# An antibody Fv against a DUF982 domain protein

The target is a DUF982 domain-containing protein from the Rhizobium/Agrobacterium group: MTDEKPWKRPLTIAIGSVKYVVKSARDAAWLLADKWPVLTGDAFVRALKACAAVMEGKRGGGHARQALIAAARDANLQIEG

The starting binder is an antibody Fv: VH: QVQLVQSGAEVKKPGSSVKVSCKASGGSFNIRSASWVRQAPGQGLEWMGWIIPVLGSTNYAQKFQGRVIITADESSNTAYMELNSLKSEDTAVYYCAKGSVRYDEETGDLQYQGLAIWGQGTMVTVSS VL: DIVLTQTPLSLPVSLGDQASISCRSSQSLLDSDGNNYLHWYLQKPGQSPKLLIYKASNRDSGVPDRFSGSGSGTDFTLKISRVEAEDLGVYFCSQHDFFGPVTFGAGTKLELK

Here is the predicted structure of the unmutated complex.
Amino acid sequence: MTDEKPWKRPLTIAIGSVKYVVKSARDAAWLLADKWPVLTGDAFVRALKACAAVMEGKRGGGHARQALIAAARDANLQIEG
Amino acid sequence: QVQLVQSGAEVKKPGSSVKVSCKASGGSFNIRSASWVRQAPGQGLEWMGWIIPVLGSTNYAQKFQGRVIITADESSNTAYMELNSLKSEDTAVYYCAKGSVRYDEETGDLQYQGLAIWGQGTMVTVSS
Amino acid sequence: DIVLTQTPLSLPVSLGDQASISCRSSQSLLDSDGNNYLHWYLQKPGQSPKLLIYKASNRDSGVPDRFSGSGSGTDFTLKISRVEAEDLGVYFCSQHDFFGPVTFGAGTKLELK
Repeated sequence: MTDEKPWKRPLTIAIGSVKYVVKSARDAAWLLADKWPVLTGDAFVRALKACAAVMEGKRGGGHARQALIAAARDANLQIEG
Repeated sequence: QVQLVQSGAEVKKPGSSVKVSCKASGGSFNIRSASWVRQAPGQGLEWMGWIIPVLGSTNYAQKFQGRVIITADESSNTAYMELNSLKSEDTAVYYCAKGSVRYDEETGDLQYQGLAIWGQGTMVTVSS
Repeated sequence: DIVLTQTPLSLPVSLGDQASISCRSSQSLLDSDGNNYLHWYLQKPGQSPKLLIYKASNRDSGVPDRFSGSGSGTDFTLKISRVEAEDLGVYFCSQHDFFGPVTFGAGTKLELK
């Protein structure tokens, strides 16, 4: 299910006291599904859908990366990378 | 520490339906995904399906396709499993369970831990 | 469909014995990321299942180090170096990677002789 390659430029996202390093659409999907501070909002939903699309081979990995950045910004989370 | 608390035991007649609830509480946890697993008396564990509520995305085991409906209500932090057209063979304890992801700060790795959190189970008895 | 075959189905022991439980998969569980998405659960009498080992060899938090998991691909083993009374119950292997379907083995009952 998950032959997706790691991103060339990982993201670091601060949630609570933890800084998560996100290296792929799979990492992003897990972070969104288990750790994300909000469960609603268009940016969050689009990020999960983007991760699913990349993991299914329907989109390139950059699609999920950009959607995650948007979701993090919408949730007012600090991003690096 | 997340807890999954399920609705109480039910006795049902063949042909009817049952809807079991699973409420998540504790910490800052919100329902994000839920799996349903059942166990007939003296038998093993049988996965029924799972849901990711925000996506409206479900995956049902082939055996239950067409009879099971898994839903969630994020505002009440509750997932539901409805099983229709009950038969005596559906007599079982029904569990909700949640996958969890561990983060290792030293290695920077997100790691799936399997079904780390389980509800207490709900006994459903189907008898004439 | 992935089938998980556990052996033995019943394992009588004395306290202090070493116990070994096998789980064999009909298909390789080695993912392209190098992980084996096979997990072990213990269900004590009257209780819900509890995660012991995730991804073949990683102990869950609070699981004593007398529990160890090993294996890769199709063959997996759970070992208990010294069985204690609290270890009695039914052990299940399971495969899944969070988003895919879940499969359980039939279980191995660890019980006193």

Binder residues carry H: for the heavy chain or L: for the light chain, and unprefixed residues belong to the target. Numbering runs sequentially along each chain, not by an antibody scheme. Every structure and binding outcome here is computed, not measured.

The site centers on a helix displaying R26, D27, W30, A33 and D34. On one side lies a strand, V18 to V22, met by CDR-H3. On the other, L39 and a helix bearing F44 and L48 face CDR-H1 and CDR-H2. Each mutant is compared with the parent, meaning the best design so far.

## The central helix

We begin with L:F99Y in CDR-L3, where the phenylalanine rests against M1, A29, W30 and M55. Following this swap, the complex is predicted to be less stable, and the parent stays. The mutant cannot be placed reliably on the target, so we can only infer that a hydroxyl suits this largely nonpolar patch poorly.

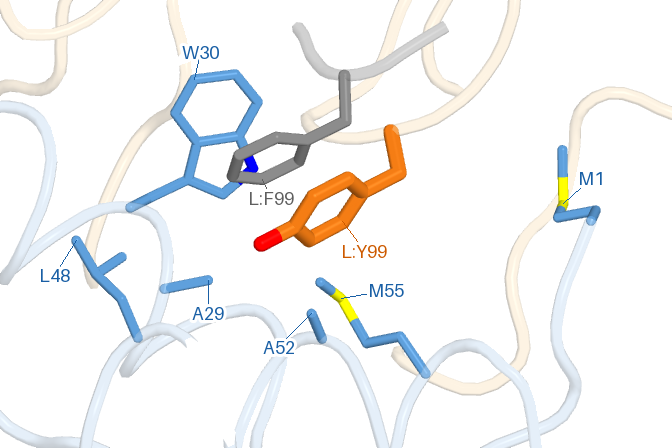
L:F99Y beside A29, W30 and M55, with the old side chain in gray, the new one in orange and target residues in blue. Each close-up shows one of several predicted models, with close polar atoms joined by dashes; the text follows the consensus of the predictions, so the two can differ.

Next comes H:R32N/H:K98N/L:D33Y. H:R32 lies along A33 to W36 and L39, hydrogen bonding to the W36 backbone. H:K98 forms a salt bridge with D34, as L:D33 does with R26. If you make these swaps, predicted binding goes far down, and none is kept. No dependable pose emerges. Removing the complementary charges is a plausible cause, but we cannot blame any single swap.

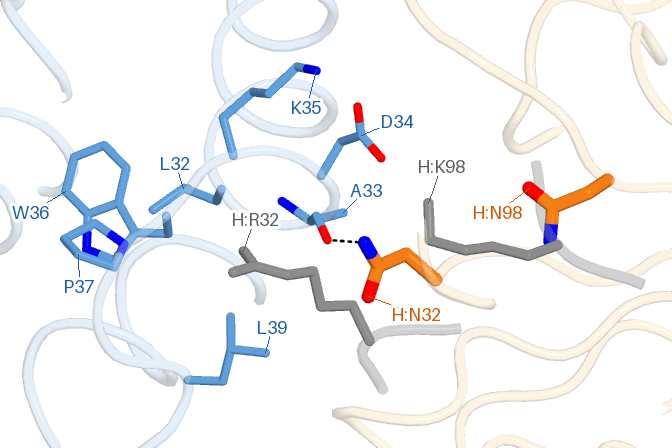
H:R32N and H:K98N near D34, W36 and L39.

H:V101I/H:L110I alters aliphatic residues in CDR-H3. H:V101 touches W30 and D34, with its backbone hydrogen bonded to D34 and K35, while H:L110 touches Y20, D27 and L31. Carrying both swaps, the binder is predicted to bind far better, and it becomes the parent.

H:I101 now covers L31 and K35 as well as W30 and D34, keeping the backbone bond to D34. H:I110 retains Y20 and D27 but leaves L31. Elsewhere, H:R32 moves off A33 and W36. The extra carbon of H:I101 may fill space along the helix, although neither swap is tested alone.

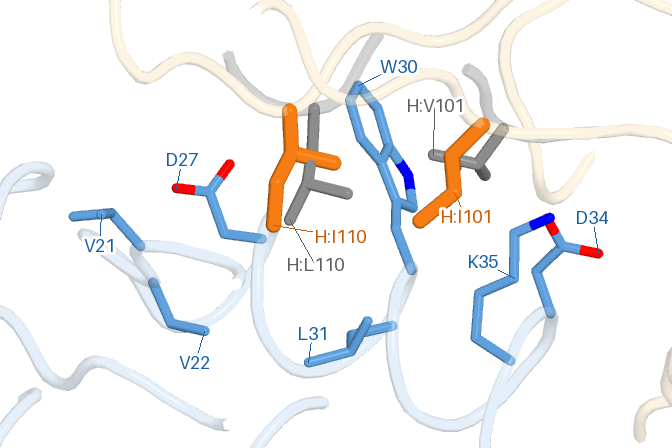
H:V101I/H:L110I against D27, W30, L31, D34 and K35.

## The flanks at R26 and L39

In H:G56L/L:Y37W, the glycine being replaced only grazes E56, and the tyrosine leans on W30. Given these swaps, predicted binding drops sharply, so the parent stands. H:L56 finds no lasting partner, L:W37 sits against M1 and R26 instead of W30, and L:D33 loses its packing against R26. The added bulk may disturb the fit near R26.

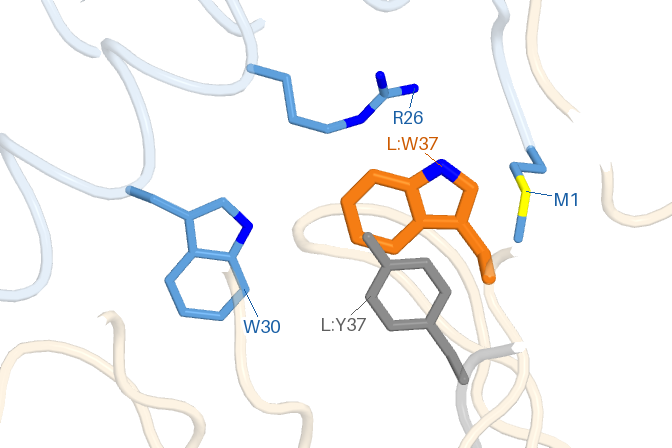
L:Y37W among M1, R26 and W30.

Now take H:N30G/H:S33P/H:G108A. H:N30 contacts L39, H:S33 brushes A33, and the H:G108 backbone hydrogen bonds to K23. Following these swaps, the modelled complex is much less stable, and we set them aside. The binder shifts on the target: H:P33 meets A33, but H:G30 lets go of L39 and H:A108 merely skims V21. Each swap adds or removes a glycine or proline, so altered loop shape is a reasonable suspect.

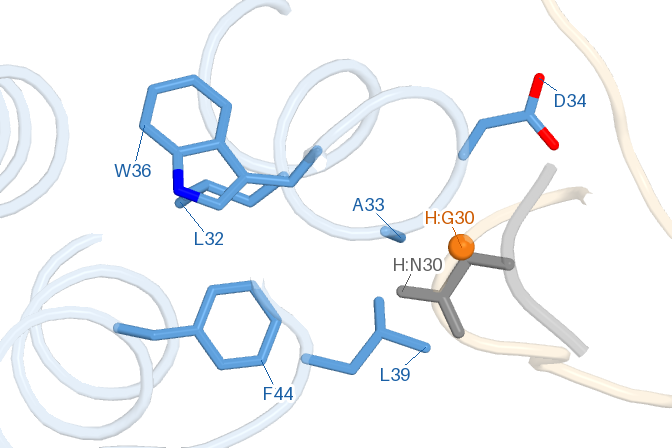
H:N30G near W36, L39 and F44.

The next mutant is H:R32V/H:K98V/H:D109E. In this parent, H:R32 touches L39 and F44 and bonds to the L39 backbone, while H:K98 pairs with D34 and H:D109 with K23. If you make these swaps, computed binding goes down steeply, and the parent is retained. There is no trustworthy pose to inspect. Glutamate preserves a charge, whereas the valines remove charges at the same positions as the earlier asparagines, which suggests that H:R32, H:K98 or both matter.

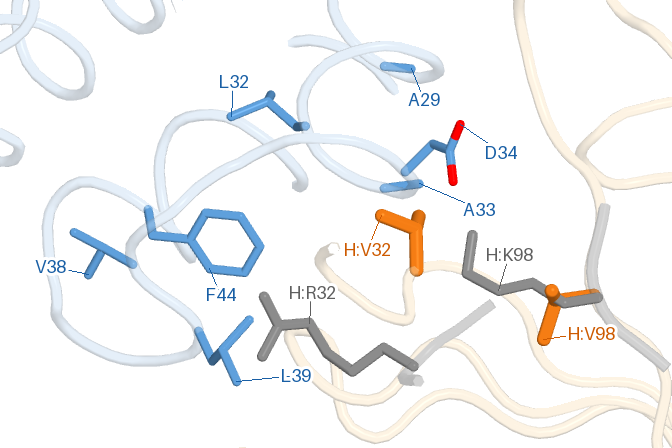
H:R32V and H:K98V, laid onto the parent's pose, near D34, L39 and F44.

## The strand around K19 and Y20

H:Y103S trims a CDR-H3 tyrosine that lies across V18, Y20 and V21. Carrying the serine, the binder is expected to bind better than the parent, and it takes over that role.

H:S103 still touches Y20 and hydrogen bonds to the K19 backbone. The pose adjusts, returning H:R32 to A33 and W36, though some contacts go, including the bond from H:G108 to K23. A strand edge offers backbone groups to polar partners, and a short side chain may reach them while letting the rest of the binder settle.

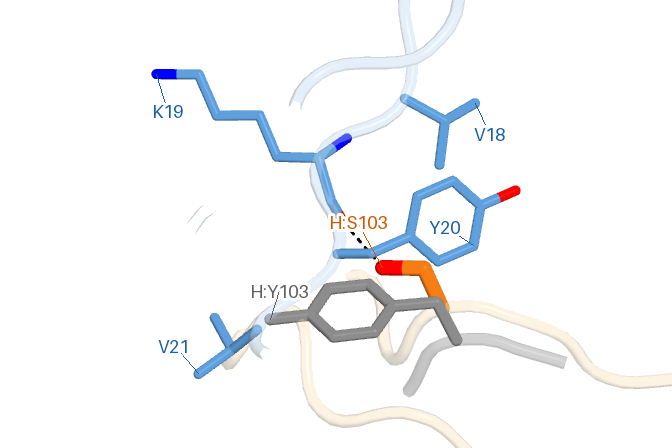
H:Y103S alongside V18, K19, Y20 and V21.

H:S103K replaces that serine, with its K19 bond and Y20 contact, by a long, charged side chain. Given lysine here, predicted binding drops, so serine stays. H:K103 lies on V18 and Y20 without the backbone bond, and H:I101 loses touch with Y20. Extra reach along the strand apparently does not replace the serine's close fit.

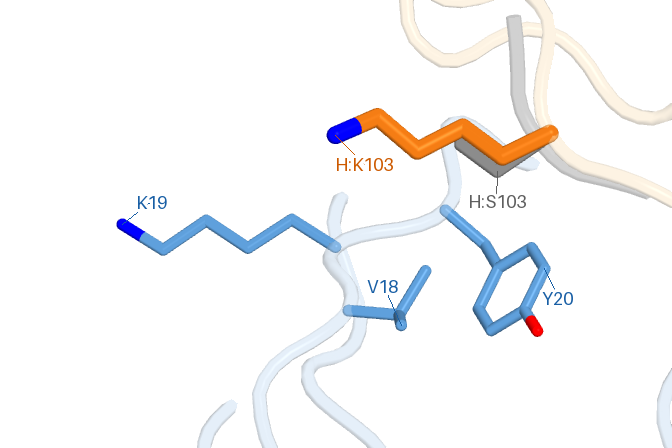
H:S103K next to V18, K19 and Y20.

## Across the helical face

In CDR-L3 we try L:H96Y/L:F98L. L:H96 has no consistent target contact in this parent, and L:F98 covers A29, W30 and A33. Following these swaps, the complex is predicted to be about equally stable, and the parent is unchanged. L:Y96 reaches W30, while L:L98 covers the same residues as the ring did. That patch seems to accept aliphatic as well as aromatic packing.

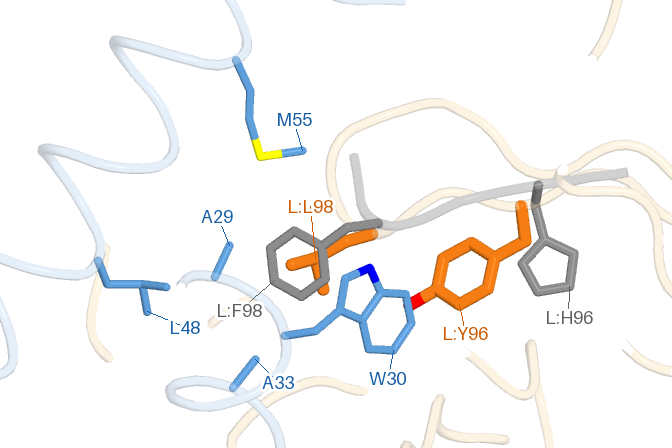
L:H96Y/L:F98L around A29, W30 and A33.

H:R32Y removes an arginine that now bonds to the L32 and W36 backbones and touches A33, W36 and L39. If you make this swap, predicted binding stays roughly put, and we keep arginine. H:Y32 settles against L39, F44 and L48, while H:N30 picks up a bond to the W36 backbone and H:E74 one to that of L39. These gains probably offset the losses, so a positive charge here appears dispensable when other contacts replace it.

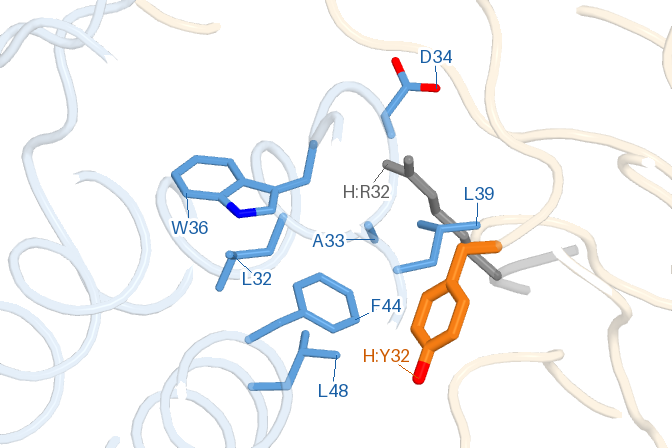
H:R32Y among W36, L39, F44 and L48.

H:G99F/L:D33T/L:Y37L involves both chains. H:G99 hardly reaches D34, L:D33 forms a salt bridge with R26, and L:Y37 now touches M1 and R26, hydrogen bonding to the latter. Carrying these swaps, the binder is predicted to bind better, and all three enter the parent.

H:F99 spreads over W30, A33 and D34. L:T33 meets P6, and L:L37 has only a glancing contact with R26. A ring where there was no side chain may outweigh the lost polar bonds to R26, but the gain belongs to the set.

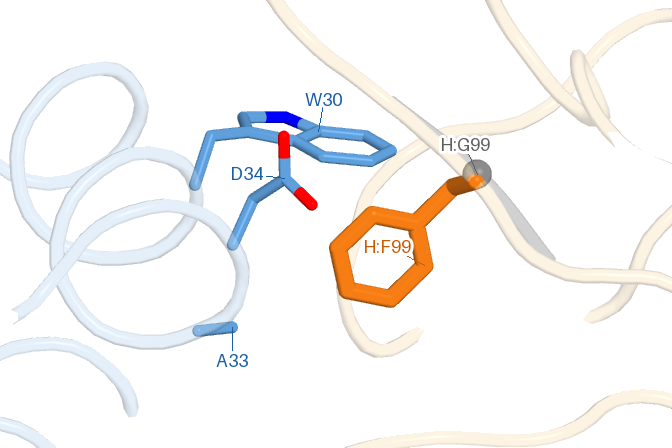
H:G99F facing W30, A33 and D34.

H:L55T changes a CDR-H2 leucine resting on L48 and K49. Given this swap, modelled binding stays about level, and leucine remains. The shorter threonine keeps L48 but not K49, suggesting that the K49 contact contributes little.

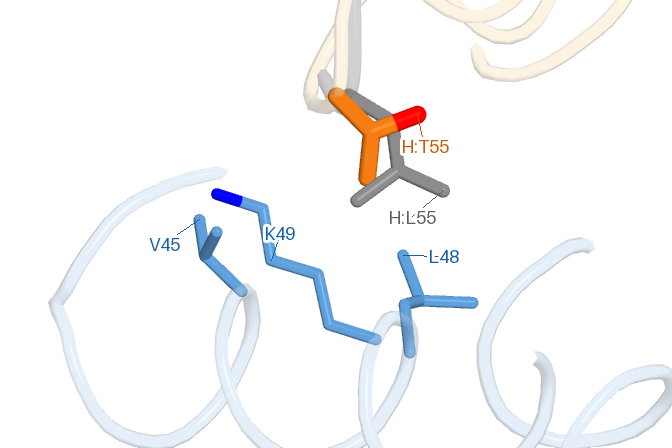
H:L55T beside V45, L48 and K49.

## The CDR-H3 loop and neighboring light-chain contacts

Consider H:T107I/H:G108N. H:T107 lightly brushes V21, and H:G108 bonds to V21 backbone to backbone. Following these swaps, the computed complex is far less stable, and neither is kept.

H:I107 touches K19, while H:N108 touches Y20 and makes backbone bonds with K19 and V21. H:E106 also bonds to the K19 backbone, but H:S103 no longer does. Contacts alone hardly explain so large a loss. Perhaps the loop needs a conformation that glycine adopts most easily.

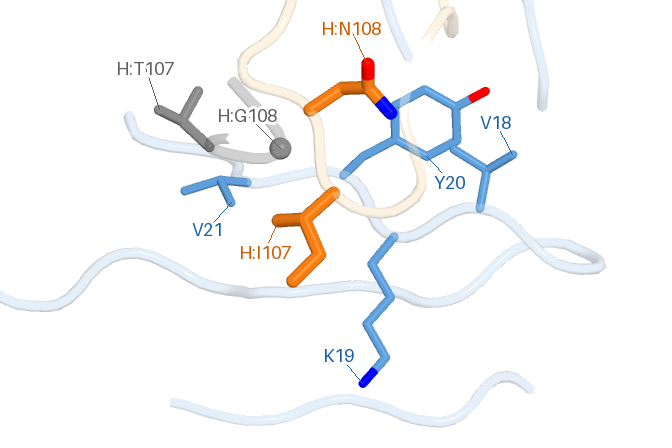
H:T107I/H:G108N along K19, Y20 and V21.

In L:D31Y/L:F98L, the outgoing aspartate forms a salt bridge with R26, and the phenylalanine covers A29, W30 and A33. If you make this pair, predicted binding hardly moves, so the parent carries on. L:Y31 lies against R26, and L:L98 again preserves the ring's contacts. Aromatic rings can pack favorably with arginine, which may compensate for the salt bridge.

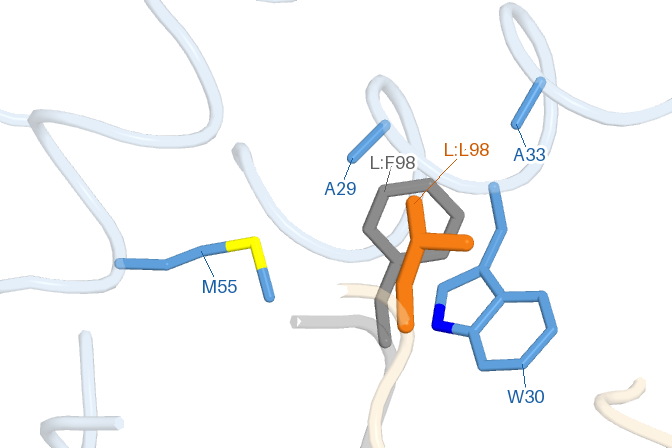
L:F98L near A29, W30, A33 and M55.

H:S100G/H:S103Y/H:E105P takes us back to CDR-H3. H:S100 skims D34 and K35, H:S103 bonds to the K19 backbone and touches Y20, and H:E105 has no regular partner. Carrying these swaps, the binder is predicted to bind far worse than the parent, which we retain.

H:Y103 touches V18 and Y20 without the K19 bond, while H:G100 and H:P105 make little or no contact. H:F99, though unchanged, loses A33 and D34. The returning tyrosine and a reshaped loop may both contribute.

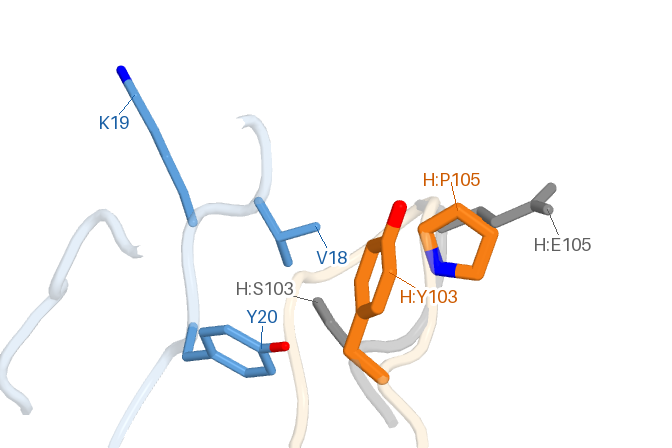
H:S103Y and H:E105P near V18, K19 and Y20.

In H:G108I/H:I110L/L:L37M, the parent's H:G108 pairs with the V21 backbone, H:I110 touches Y20, V22 and D27, and L:L37 grazes R26. Given these swaps, predicted binding drops, and the parent holds. H:I108 keeps the V21 bond and lies against K19 and V21. H:L110 trades V22 for L31 and adds a backbone bond to V21, while L:M37 makes no lasting contact. These contacts do not account for the drop, though losing the glycine may again strain the loop.

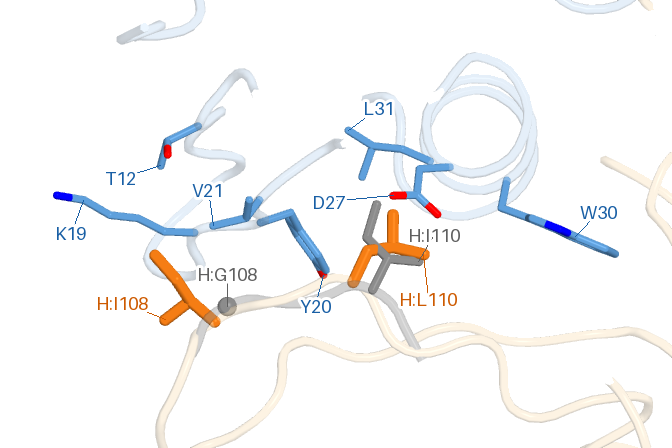
H:G108I and H:I110L beside K19, Y20, V21, D27 and L31.

## The interface as a whole

The best design carries H:G99F/H:V101I/H:Y103S/H:L110I/L:D33T/L:Y37L. It is predicted to bind far better than the starting Fv, and its interface is modelled with confidence.

Its sequence is: VH: QVQLVQSGAEVKKPGSSVKVSCKASGGSFNIRSASWVRQAPGQGLEWMGWIIPVLGSTNYAQKFQGRVIITADESSNTAYMELNSLKSEDTAVYYCAKFSIRSDEETGDIQYQGLAIWGQGTMVTVSS VL: DIVLTQTPLSLPVSLGDQASISCRSSQSLLDSTGNNLLHWYLQKPGQSPKLLIYKASNRDSGVPDRFSGSGSGTDFTLKISRVEAEDLGVYFCSQHDFFGPVTFGAGTKLELK

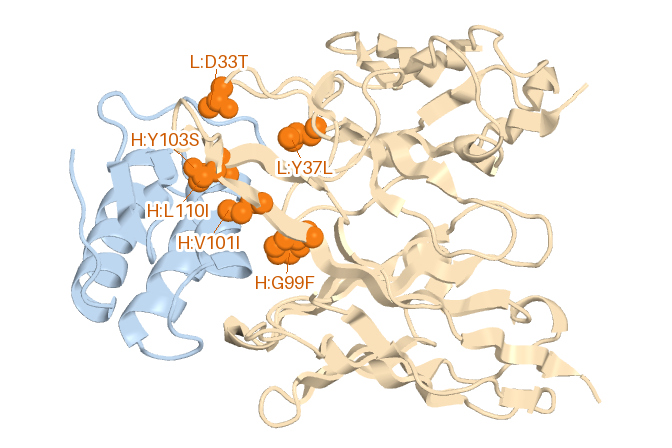
The whole final complex, with the target in pale blue, the binder in pale orange and side chains that differ from the start as orange spheres.

The predictions favor hydrophobic cover around W30: phenylalanine at H:99 and L:99, isoleucine at H:101, and phenylalanine or leucine at L:98. Isoleucine at H:110 spans strand and helix, and H:Y112, never varied, meets R26, D27 and W30. Salt bridges surround this core, joining H:K98 to D34, H:D109 to K23, and L:D31 and L:D97 to R26.

Along the strand, they favor small residues that hydrogen bond to the target backbone, namely serine at H:103 and glycine at H:108. The margins are more permissive, accepting arginine or tyrosine at H:32, leucine or threonine at H:55, and apparently aspartate or tyrosine at L:31.

The predictions argue against a hydroxyl on the L:F99 ring, a long side chain at H:103, and replacing H:R32 and H:K98 together with short neutral residues. Be wary, too, of replacing H:G108 or putting proline into the heavy-chain loops: every such mutant is predicted to bind worse, although each also carries other swaps.